# Reading the interface of a minibinder against a polyketide cyclase

The starting design is a helical minibinder of 69 residues that rests mainly by its first helix on the target, a polyketide cyclase from Pseudomonadota. All structures and binding effects here are computed, and only experiments could confirm them.

Target sequence: MFQALHQHLSGEFTLPLDIDSAYPLFTPSGETLWVPDWQPQYFHPANGHTSAGMVFSTGHGGETTLWTLADYDPASYRYCYVRVTPGSRLVQVAVSCQALDAANTRVCVSYTLTGLSEAGNVAIRDFATGYHAMLAEWRSLILAWRDSTGQP

Starting binder: GNRSLAFLLVFHFFYYGLSPEGLVKELKKRVKESGSSSIKEVVKEVLKFFDEMVGNEELKERFLEAVKE

Computed backbone of the complex, before any changes:
Amino acid sequence: MFQALHQHLSGEFTLPLDIDSAYPLFTPSGETLWVPDWQPQYFHPANGHTSAGMVFSTGHGGETTLWTLADYDPASYRYCYVRVTPGSRLVQVAVSCQALDAANTRVCVSYTLTGLSEAGNVAIRDFATGYHAMLAEWRSLILAWRDSTGQP
Amino acid sequence: GNRSLAFLLVFHFFYYGLSPEGLVKELKKRVKESGSSSIKEVVKEVLKFFDEMVGNEELKERFLEAVKE
């Protein structure tokens, strides 16, 4: 009998950016600045402007993943994405930003993962082993982007 | 180069939550597209990143097995 794995992973890092500069980095268009080879296919809106309920896809490793921005709350500096890799796993990605001061932002990232198959359960376990290393790389990539633009 | 391509692959592996087989598929695709990288050298660099980032020897072994295909 198949039993879906269900896991919650969370972590945080700080960025030397004001909150209004940090927050947009976690939209699909914002990730173009720092996520290597980020190439979403936008379905709605077709131009990829960030909006609640937007739908896009990504494809890597022979998998197609469908995404929607299920919660978009700029007034509280939050996002919640839902992404599904059919037959494998469904993932909820929550990102929130909190000003530490005028020039520094805490970014909290949590993943809630549900397996849809035995292979999906394995992928979730593998993902969990590198979760914090992944978040460290998010910070590193964002800083590399900032340095490349000449921003202090 | 081989190191920068390996970083991309490992980052995608974690960011998208790929399987070892999916990582190898991406690796082979991108080495072919590069024209100047080799599978052997990129695999070496990926293993260095795995040693640095992941304490999961089972995952590393599954990746190496997938490379043989």

On that helix, binder Phe7, Phe11 and Phe14 lie along the target helix running from Gly130 to Leu141. Binder Tyr15 hydrogen-bonds to target Glu31, while Tyr16 meets target Trp38, Thr58 and His60. Binder Arg30 and Arg62 form salt bridges with target Asp37 and Asp126, respectively.

Substitutions are always in the binder, and each variant is built on and compared with the incumbent, the best design so far.

## 1. Positions 16, 59 and 62

Would Tyr16→Trp/Leu59→Val/Arg62→Glu make the binder better? Probably not; it looks far worse. Trp16 keeps the tyrosine's contacts, reaches target Trp67 and hydrogen-bonds to target His60. However, the shorter Val59 only grazes target Asp126, and Glu62 replaces a salt bridge to that aspartate with like charges. Repulsion is a plausible cause, though it is not tested alone.

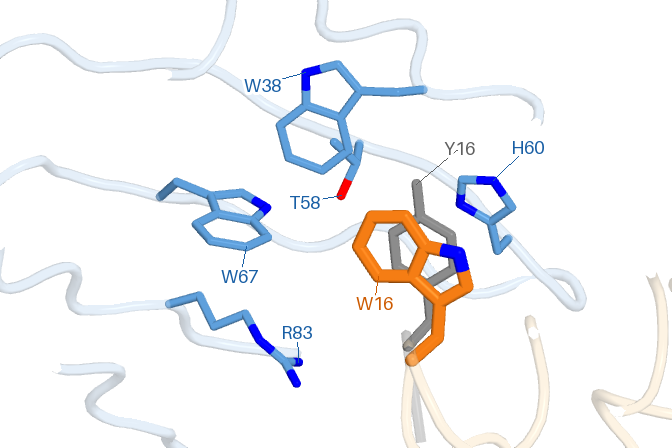
Tyr16→Trp beside target Trp38, Thr58, His60 and Trp67, with the old side chain gray, the new one orange and target residues blue. Each close-up shows one of several predicted models, with close polar atoms joined by dashes; some don't hold up in repeat predictions, and the text doesn't count them.

## 2. Positions 11, 14 and 16

If the binder carried Phe11→Arg/Phe14→Leu/Tyr16→Lys, would its binding get stronger? No, it is predicted to weaken greatly, and the binder cannot be placed reliably. In the incumbent, Phe11 sits among target Pro36, Glu137, Trp138 and Leu141. Charges there and at position 16 probably suit these largely nonpolar surfaces poorly.

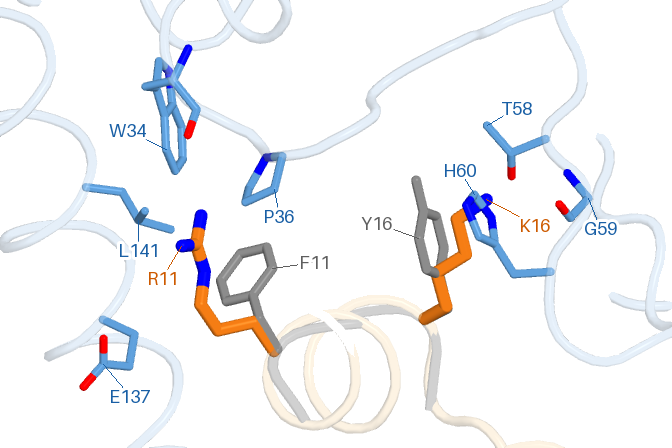
Phe11→Arg/Tyr16→Lys overlaid on the incumbent's pose, near target Pro36, Thr58, His60, Glu137 and Leu141.

## 3. Positions 7, 11 and 59

How does predicted affinity change with Phe7→Leu/Phe11→Leu/Leu59→Tyr? It falls sharply, with no dependable binding arrangement. Both phenylalanines lean against target Glu137 and Leu141 in the incumbent. Leucine keeps their hydrophobicity but may fill that space less well; the bulkier Tyr59, replacing a contact with target Asp126, could also contribute.

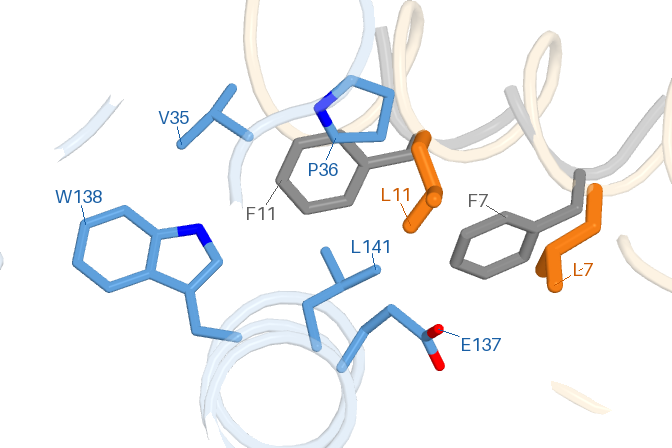
Phe7→Leu/Phe11→Leu near target Pro36, Glu137, Trp138 and Leu141.

## 4. Positions 16, 53 and 59

What does Tyr16→Leu/Met53→Lys/Leu59→His do to affinity? It lowers predicted affinity greatly and leaves the binder's position uncertain. The variant removes the ring beside target Trp38 and His60, and puts polar groups where nonpolar side chains met target Ala133 and Asp126. Any of these could be costly.

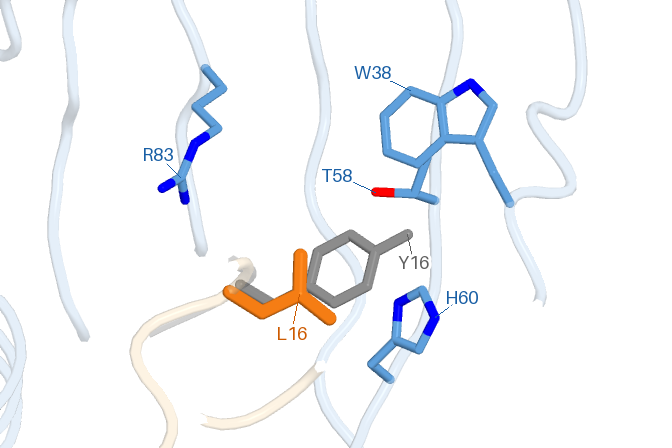
Tyr16→Leu beside target Trp38, Thr58 and His60.

## 5. Positions 14, 17 and 56

Does Phe14→Leu/Gly17→Ser/Asn56→Arg make this binder stickier? No, it is predicted to be much less sticky, without a trustworthy pose. The incumbent's Phe14 covers target Gly130 and Met134, its Gly17 backbone hydrogen-bonds to target Arg89, and Asn56 only brushes target Thr129. Leucine may cover less, and serine may strain a loop shaped by glycine.

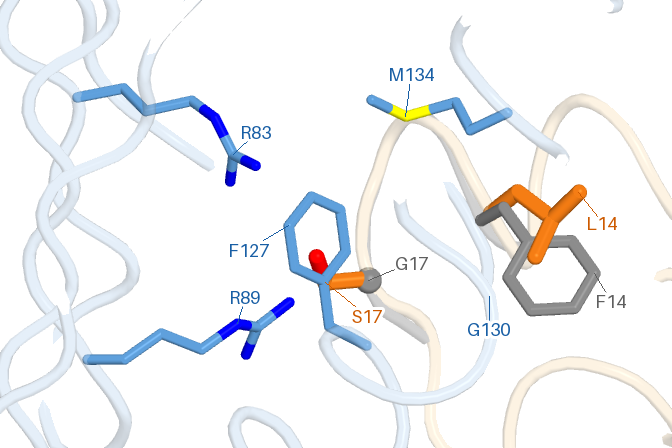
Phe14→Leu/Gly17→Ser overlaid on the incumbent's pose, near target Arg89, Phe127, Gly130 and Met134.

## 6. Position 18

Would Leu18→Met make the binder better? Probably, yes, and this variant becomes the incumbent. In the loop after the first helix, Met18 keeps leucine's contact with target His60 but gives up target Gly61. Binder His12 also gains a hydrogen bond to His60. The flexible, unbranched methionine may let the two histidines settle together.

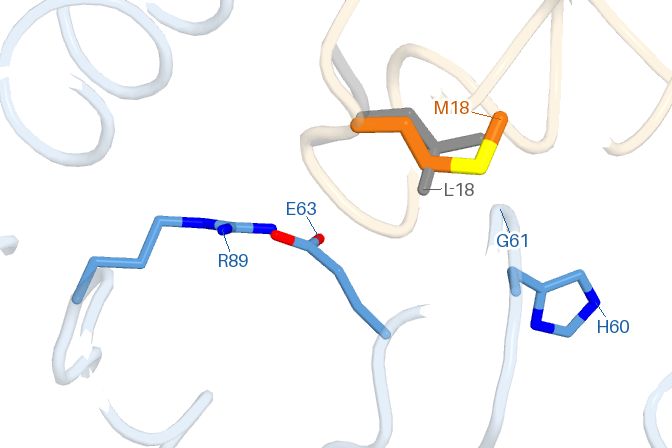
Leu18→Met near target His60 and Gly61.

## 7. Positions 11, 20 and 26

If the binder carried Phe11→Met/Pro20→Tyr/Glu26→Tyr, would it bind more strongly? No, modelled binding weakens greatly, and no clear pose emerges. Methionine removes the ring beside target Pro36 and Trp138. On the second helix, tyrosines replace Pro20, which skims target Asp126, and Glu26, which hydrogen-bonds to the backbone of target Gly61. Their separate costs are unknown.

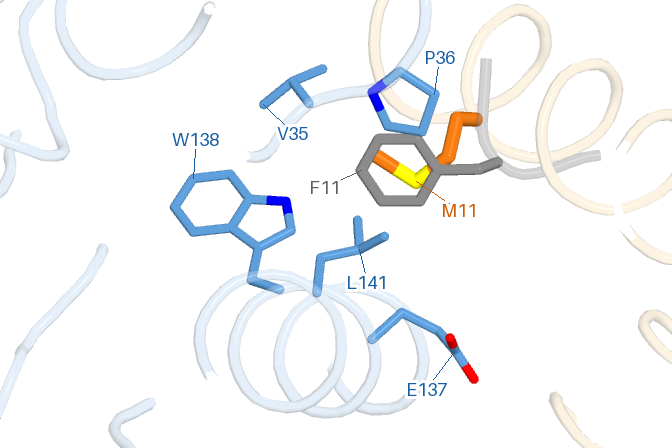
Phe11→Met among target Pro36, Glu137, Trp138 and Leu141.

## 8. Positions 8, 16 and 54

What change in predicted affinity follows Leu8→Arg/Tyr16→Phe/Val54→Ser? It holds about steady, so the incumbent stays. Arg8 retains contact with target Pro36 and adds a salt bridge to target Asp37. Phe16 preserves the tyrosine's contacts, and Ser54 sits closer against target Thr129 than valine does. Binder His12 loses its hydrogen bond to target His60, so gains and losses may cancel.

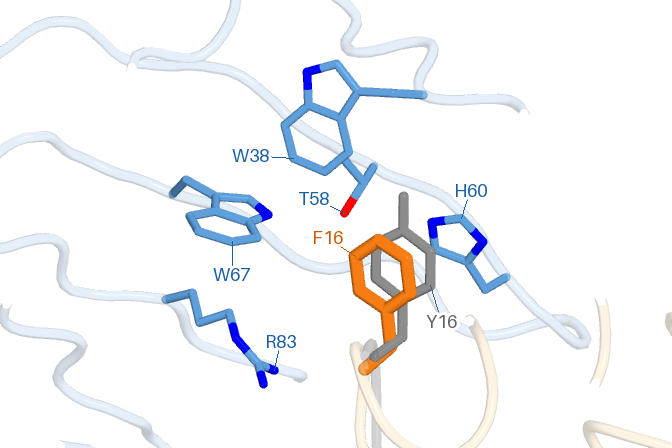
Tyr16→Phe beside target Trp38, Thr58, His60 and Trp67.

## 9. Position 16

What does Tyr16→Phe alone do to affinity? It leaves predicted affinity essentially unchanged, and the incumbent stands. The ring still meets target Trp38, Thr58 and His60, and the backbone still hydrogen-bonds to target Arg89. The tyrosine hydroxyl therefore appears dispensable.

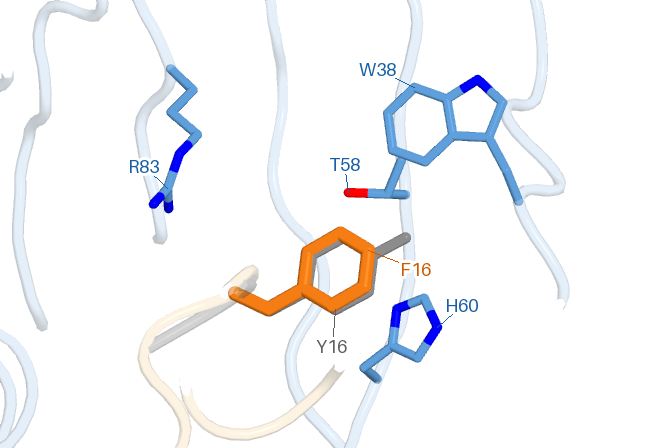
Tyr16→Phe with target Trp38, Thr58, His60 and Arg83.

## 10. Positions 14, 16 and 59

Does Phe14→Leu/Tyr16→Asn/Leu59→Arg make the binder stickier? No, it is computed to be far less sticky, and its placement is unresolved. Arg59 could in principle pair with target Asp126, but the variant also gives up the rings against target Met134 and Trp38. Small, polar asparagine is probably a poor stand-in for an aromatic face.

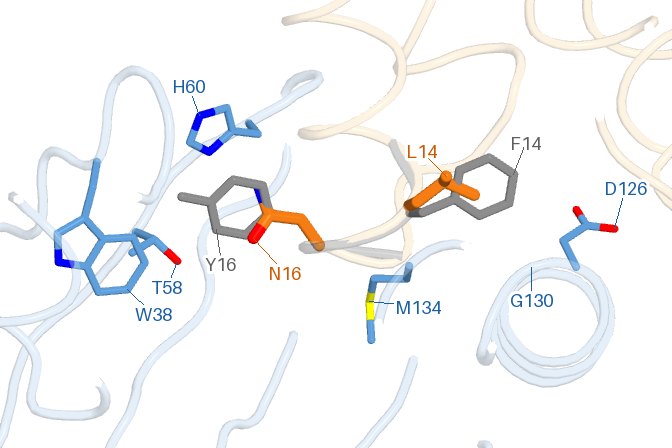
Phe14→Leu/Tyr16→Asn overlaid on the incumbent's pose, near target Trp38, His60, Gly130 and Met134.

## 11. Positions 16 and 30

Would Tyr16→Phe/Arg30→Lys improve the binder? Probably not; it looks about unchanged and is not kept. Phe16 again holds the same contacts, and Lys30, on the second helix, preserves the salt bridge to target Asp37. Either positive side chain seems adequate here.

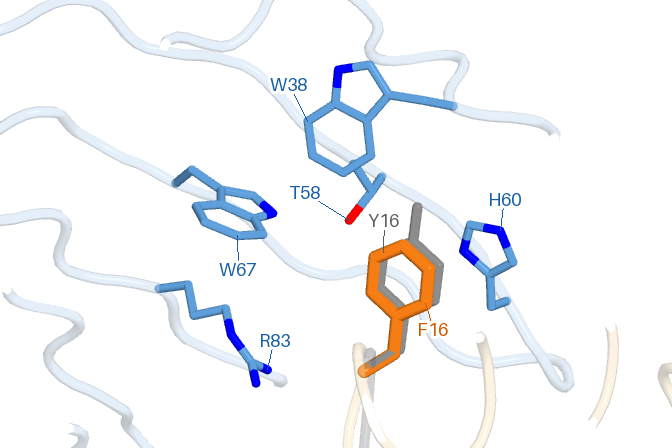
Tyr16→Phe near target Trp38, Thr58, His60 and Trp67.

## 12. Position 8

If the binder carried only Leu8→Arg, would binding get stronger? No, it is predicted to weaken instead. Arg8 keeps the contact with target Pro36 and bridges to target Asp37, which binder His12 now touches too. These contacts do not explain the decline. Since binder Arg30 already pairs with Asp37, another charge may add little.

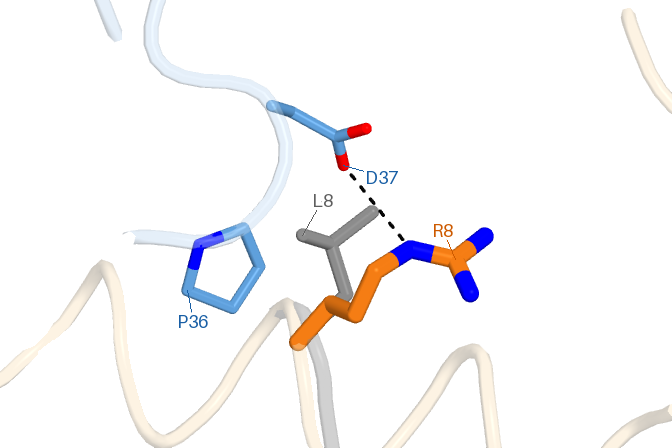
Leu8→Arg beside target Pro36 and Asp37.

## 13. Positions 11, 15 and 22

How does predicted affinity respond to Phe11→Tyr/Tyr15→Phe/Gly22→Leu? It drops steeply, and no reliable complex is found. Position 11 gains a hydroxyl in mostly nonpolar surroundings, while position 15 loses the one suited to bonding with target Glu31. Leu22 adds bulk near target Gly61. Each is a plausible liability.

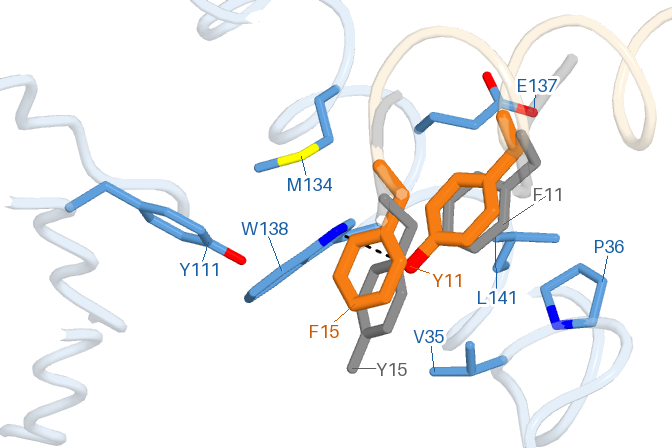
Phe11→Tyr/Tyr15→Phe among target Val35, Pro36, Met134, Trp138 and Leu141.

## 14. Positions 22 and 62

What does Gly22→His/Arg62→Lys do to affinity? It lowers predicted affinity sharply. Yet Lys62 keeps the salt bridge to target Asp126, and His22 rests against target Gly61 and Glu63, where glycine makes only glancing contact with Gly61. The contacts offer no clear explanation, and neither substitution can be singled out.

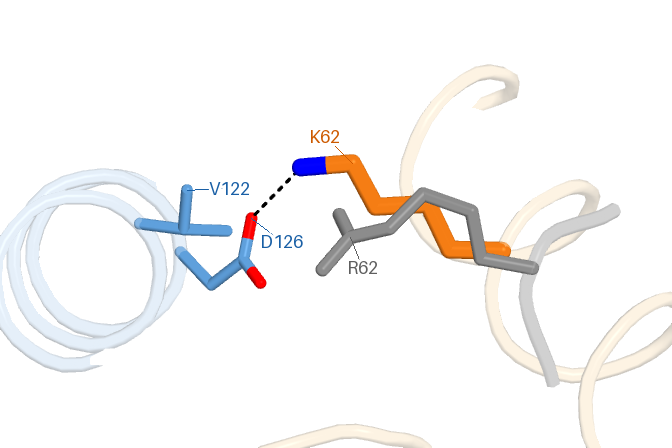
Arg62→Lys near target Val122 and Asp126.

## 15. Positions 16, 25 and 54

Does Tyr16→Phe/Lys25→Val/Val54→Ser make the binder stickier? Yes, it is predicted to be stickier, and all three substitutions join the incumbent. Phe16 keeps its contacts, and Ser54 on the third helix closes against target Thr129. Val25 makes no lasting contact where lysine skims target Gly61 and Gly62. Because Phe16 is neutral alone, the gain probably involves Val25, Ser54 or both.

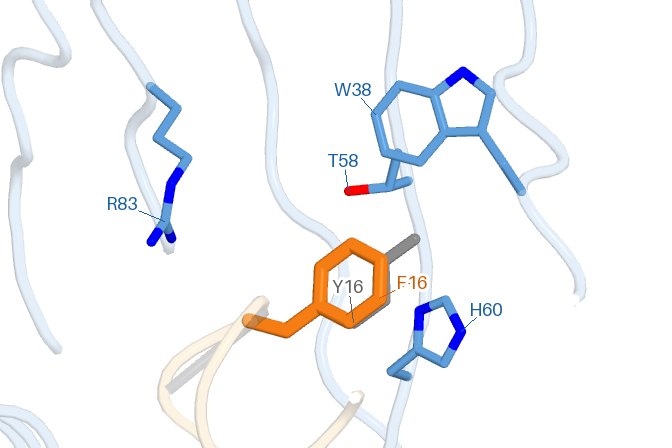
Tyr16→Phe against target Trp38, Thr58 and His60.

## 16. Position 13

Would Phe13→Leu make the binder better? Probably not; it looks far worse, with no credible pose. Phe13 hardly reaches target Asp126, so direct contact does not account for such a loss. Its ring may instead support the binder's fold or position the first helix.

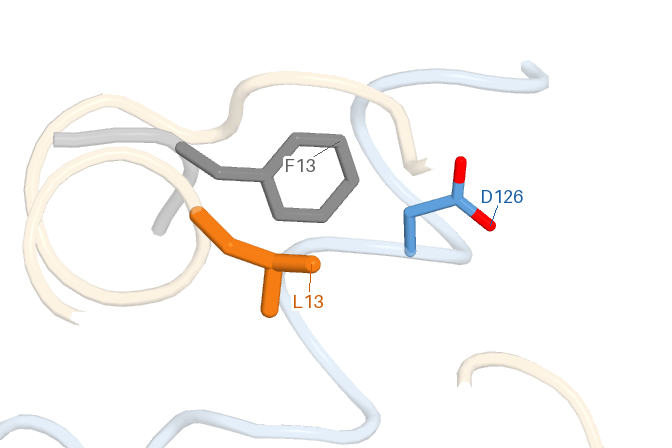
Phe13→Leu near target Asp126.

## 17. Positions 20 and 53

If the binder carried Pro20→Leu/Met53→Phe, would binding get stronger? Yes, the prediction is stronger binding, and this becomes the incumbent. Leu20, like proline, only grazes target Asp126. Phe53 extends methionine's contact with target Ala133 to Met134 and Glu137, and binder Phe13 now rests on Asp126. Broader coverage of the target helix is an attractive explanation, though Leu20 may share the credit.

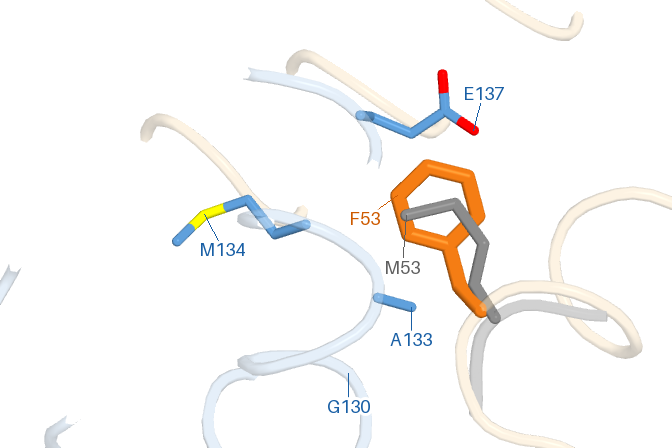
Met53→Phe beside target Gly130, Ala133, Met134 and Glu137.

## 18. Positions 8, 14 and 54

What happens to predicted affinity with Leu8→Asp/Phe14→Thr/Ser54→Gln? It falls greatly, so the incumbent stays. Thr14 keeps target Met134 but loses the ring's contacts with target Phe127 and Gly130. Asp8 still touches target Pro36, bringing negative charge near target Asp37, while Gln54 makes a backbone hydrogen bond with target Thr129. Lost coverage and repulsion may outweigh that bond.

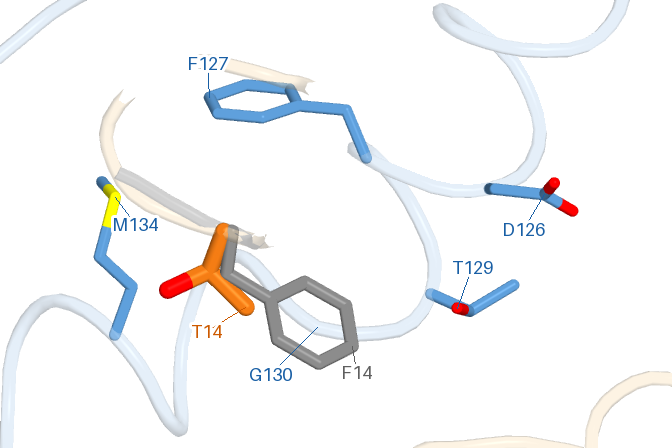
Phe14→Thr near target Phe127, Gly130 and Met134.

## What this target wants from a binder

The best design is variant 17, which carries Tyr16→Phe/Leu18→Met/Pro20→Leu/Lys25→Val/Met53→Phe/Val54→Ser. It is predicted to bind far better than the starting design, through a confidently modelled interface.

Final binder: GNRSLAFLLVFHFFYFGMSLEGLVVELKKRVKESGSSSIKEVVKEVLKFFDEFSGNEELKERFLEAVKE

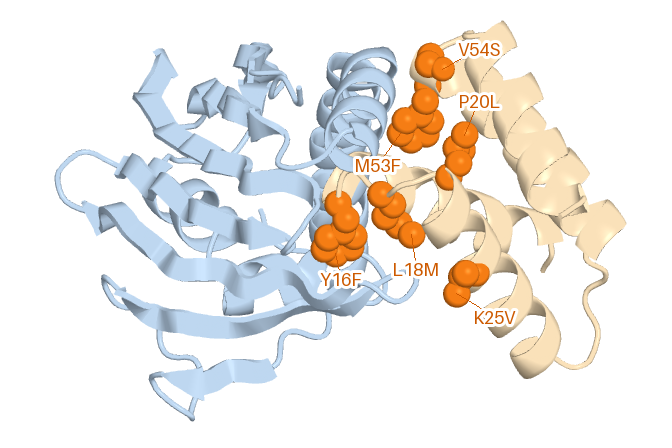
The whole final complex, with the target pale blue, the binder pale orange and side chains that differ from the start as orange spheres.

The predictions favor an aromatic first helix: Phe7, Phe11 and Phe14 along the target surface from Phe127 to Leu141, Tyr15 bonded to target Glu31, and Phe or Tyr at position 16 against target Trp38 and His60. Most evidence for these rings comes from combined substitutions, but Phe13 matters in isolation despite its slight contact.

Around that core, the predictions favor Leu8 beside target Pro36, His12 and Met18 at target His60, and the Gly17 backbone at target Arg89. Phe53 and Ser54 fit along the target helix, though each arrives with other changes. Positive side chains complement the target's acids: Arg or Lys at position 30 for Asp37, and Arg62, alongside Leu59, for Asp126.

The predictions argue against shrinking or charging the aromatic core, placing acids near target Asp37 or Asp126, and enlarging binder Gly22, although these changes are only tested in combination. They also warn against trusting an added contact: arginine at position 8 gains a salt bridge, yet on its own lowers predicted affinity.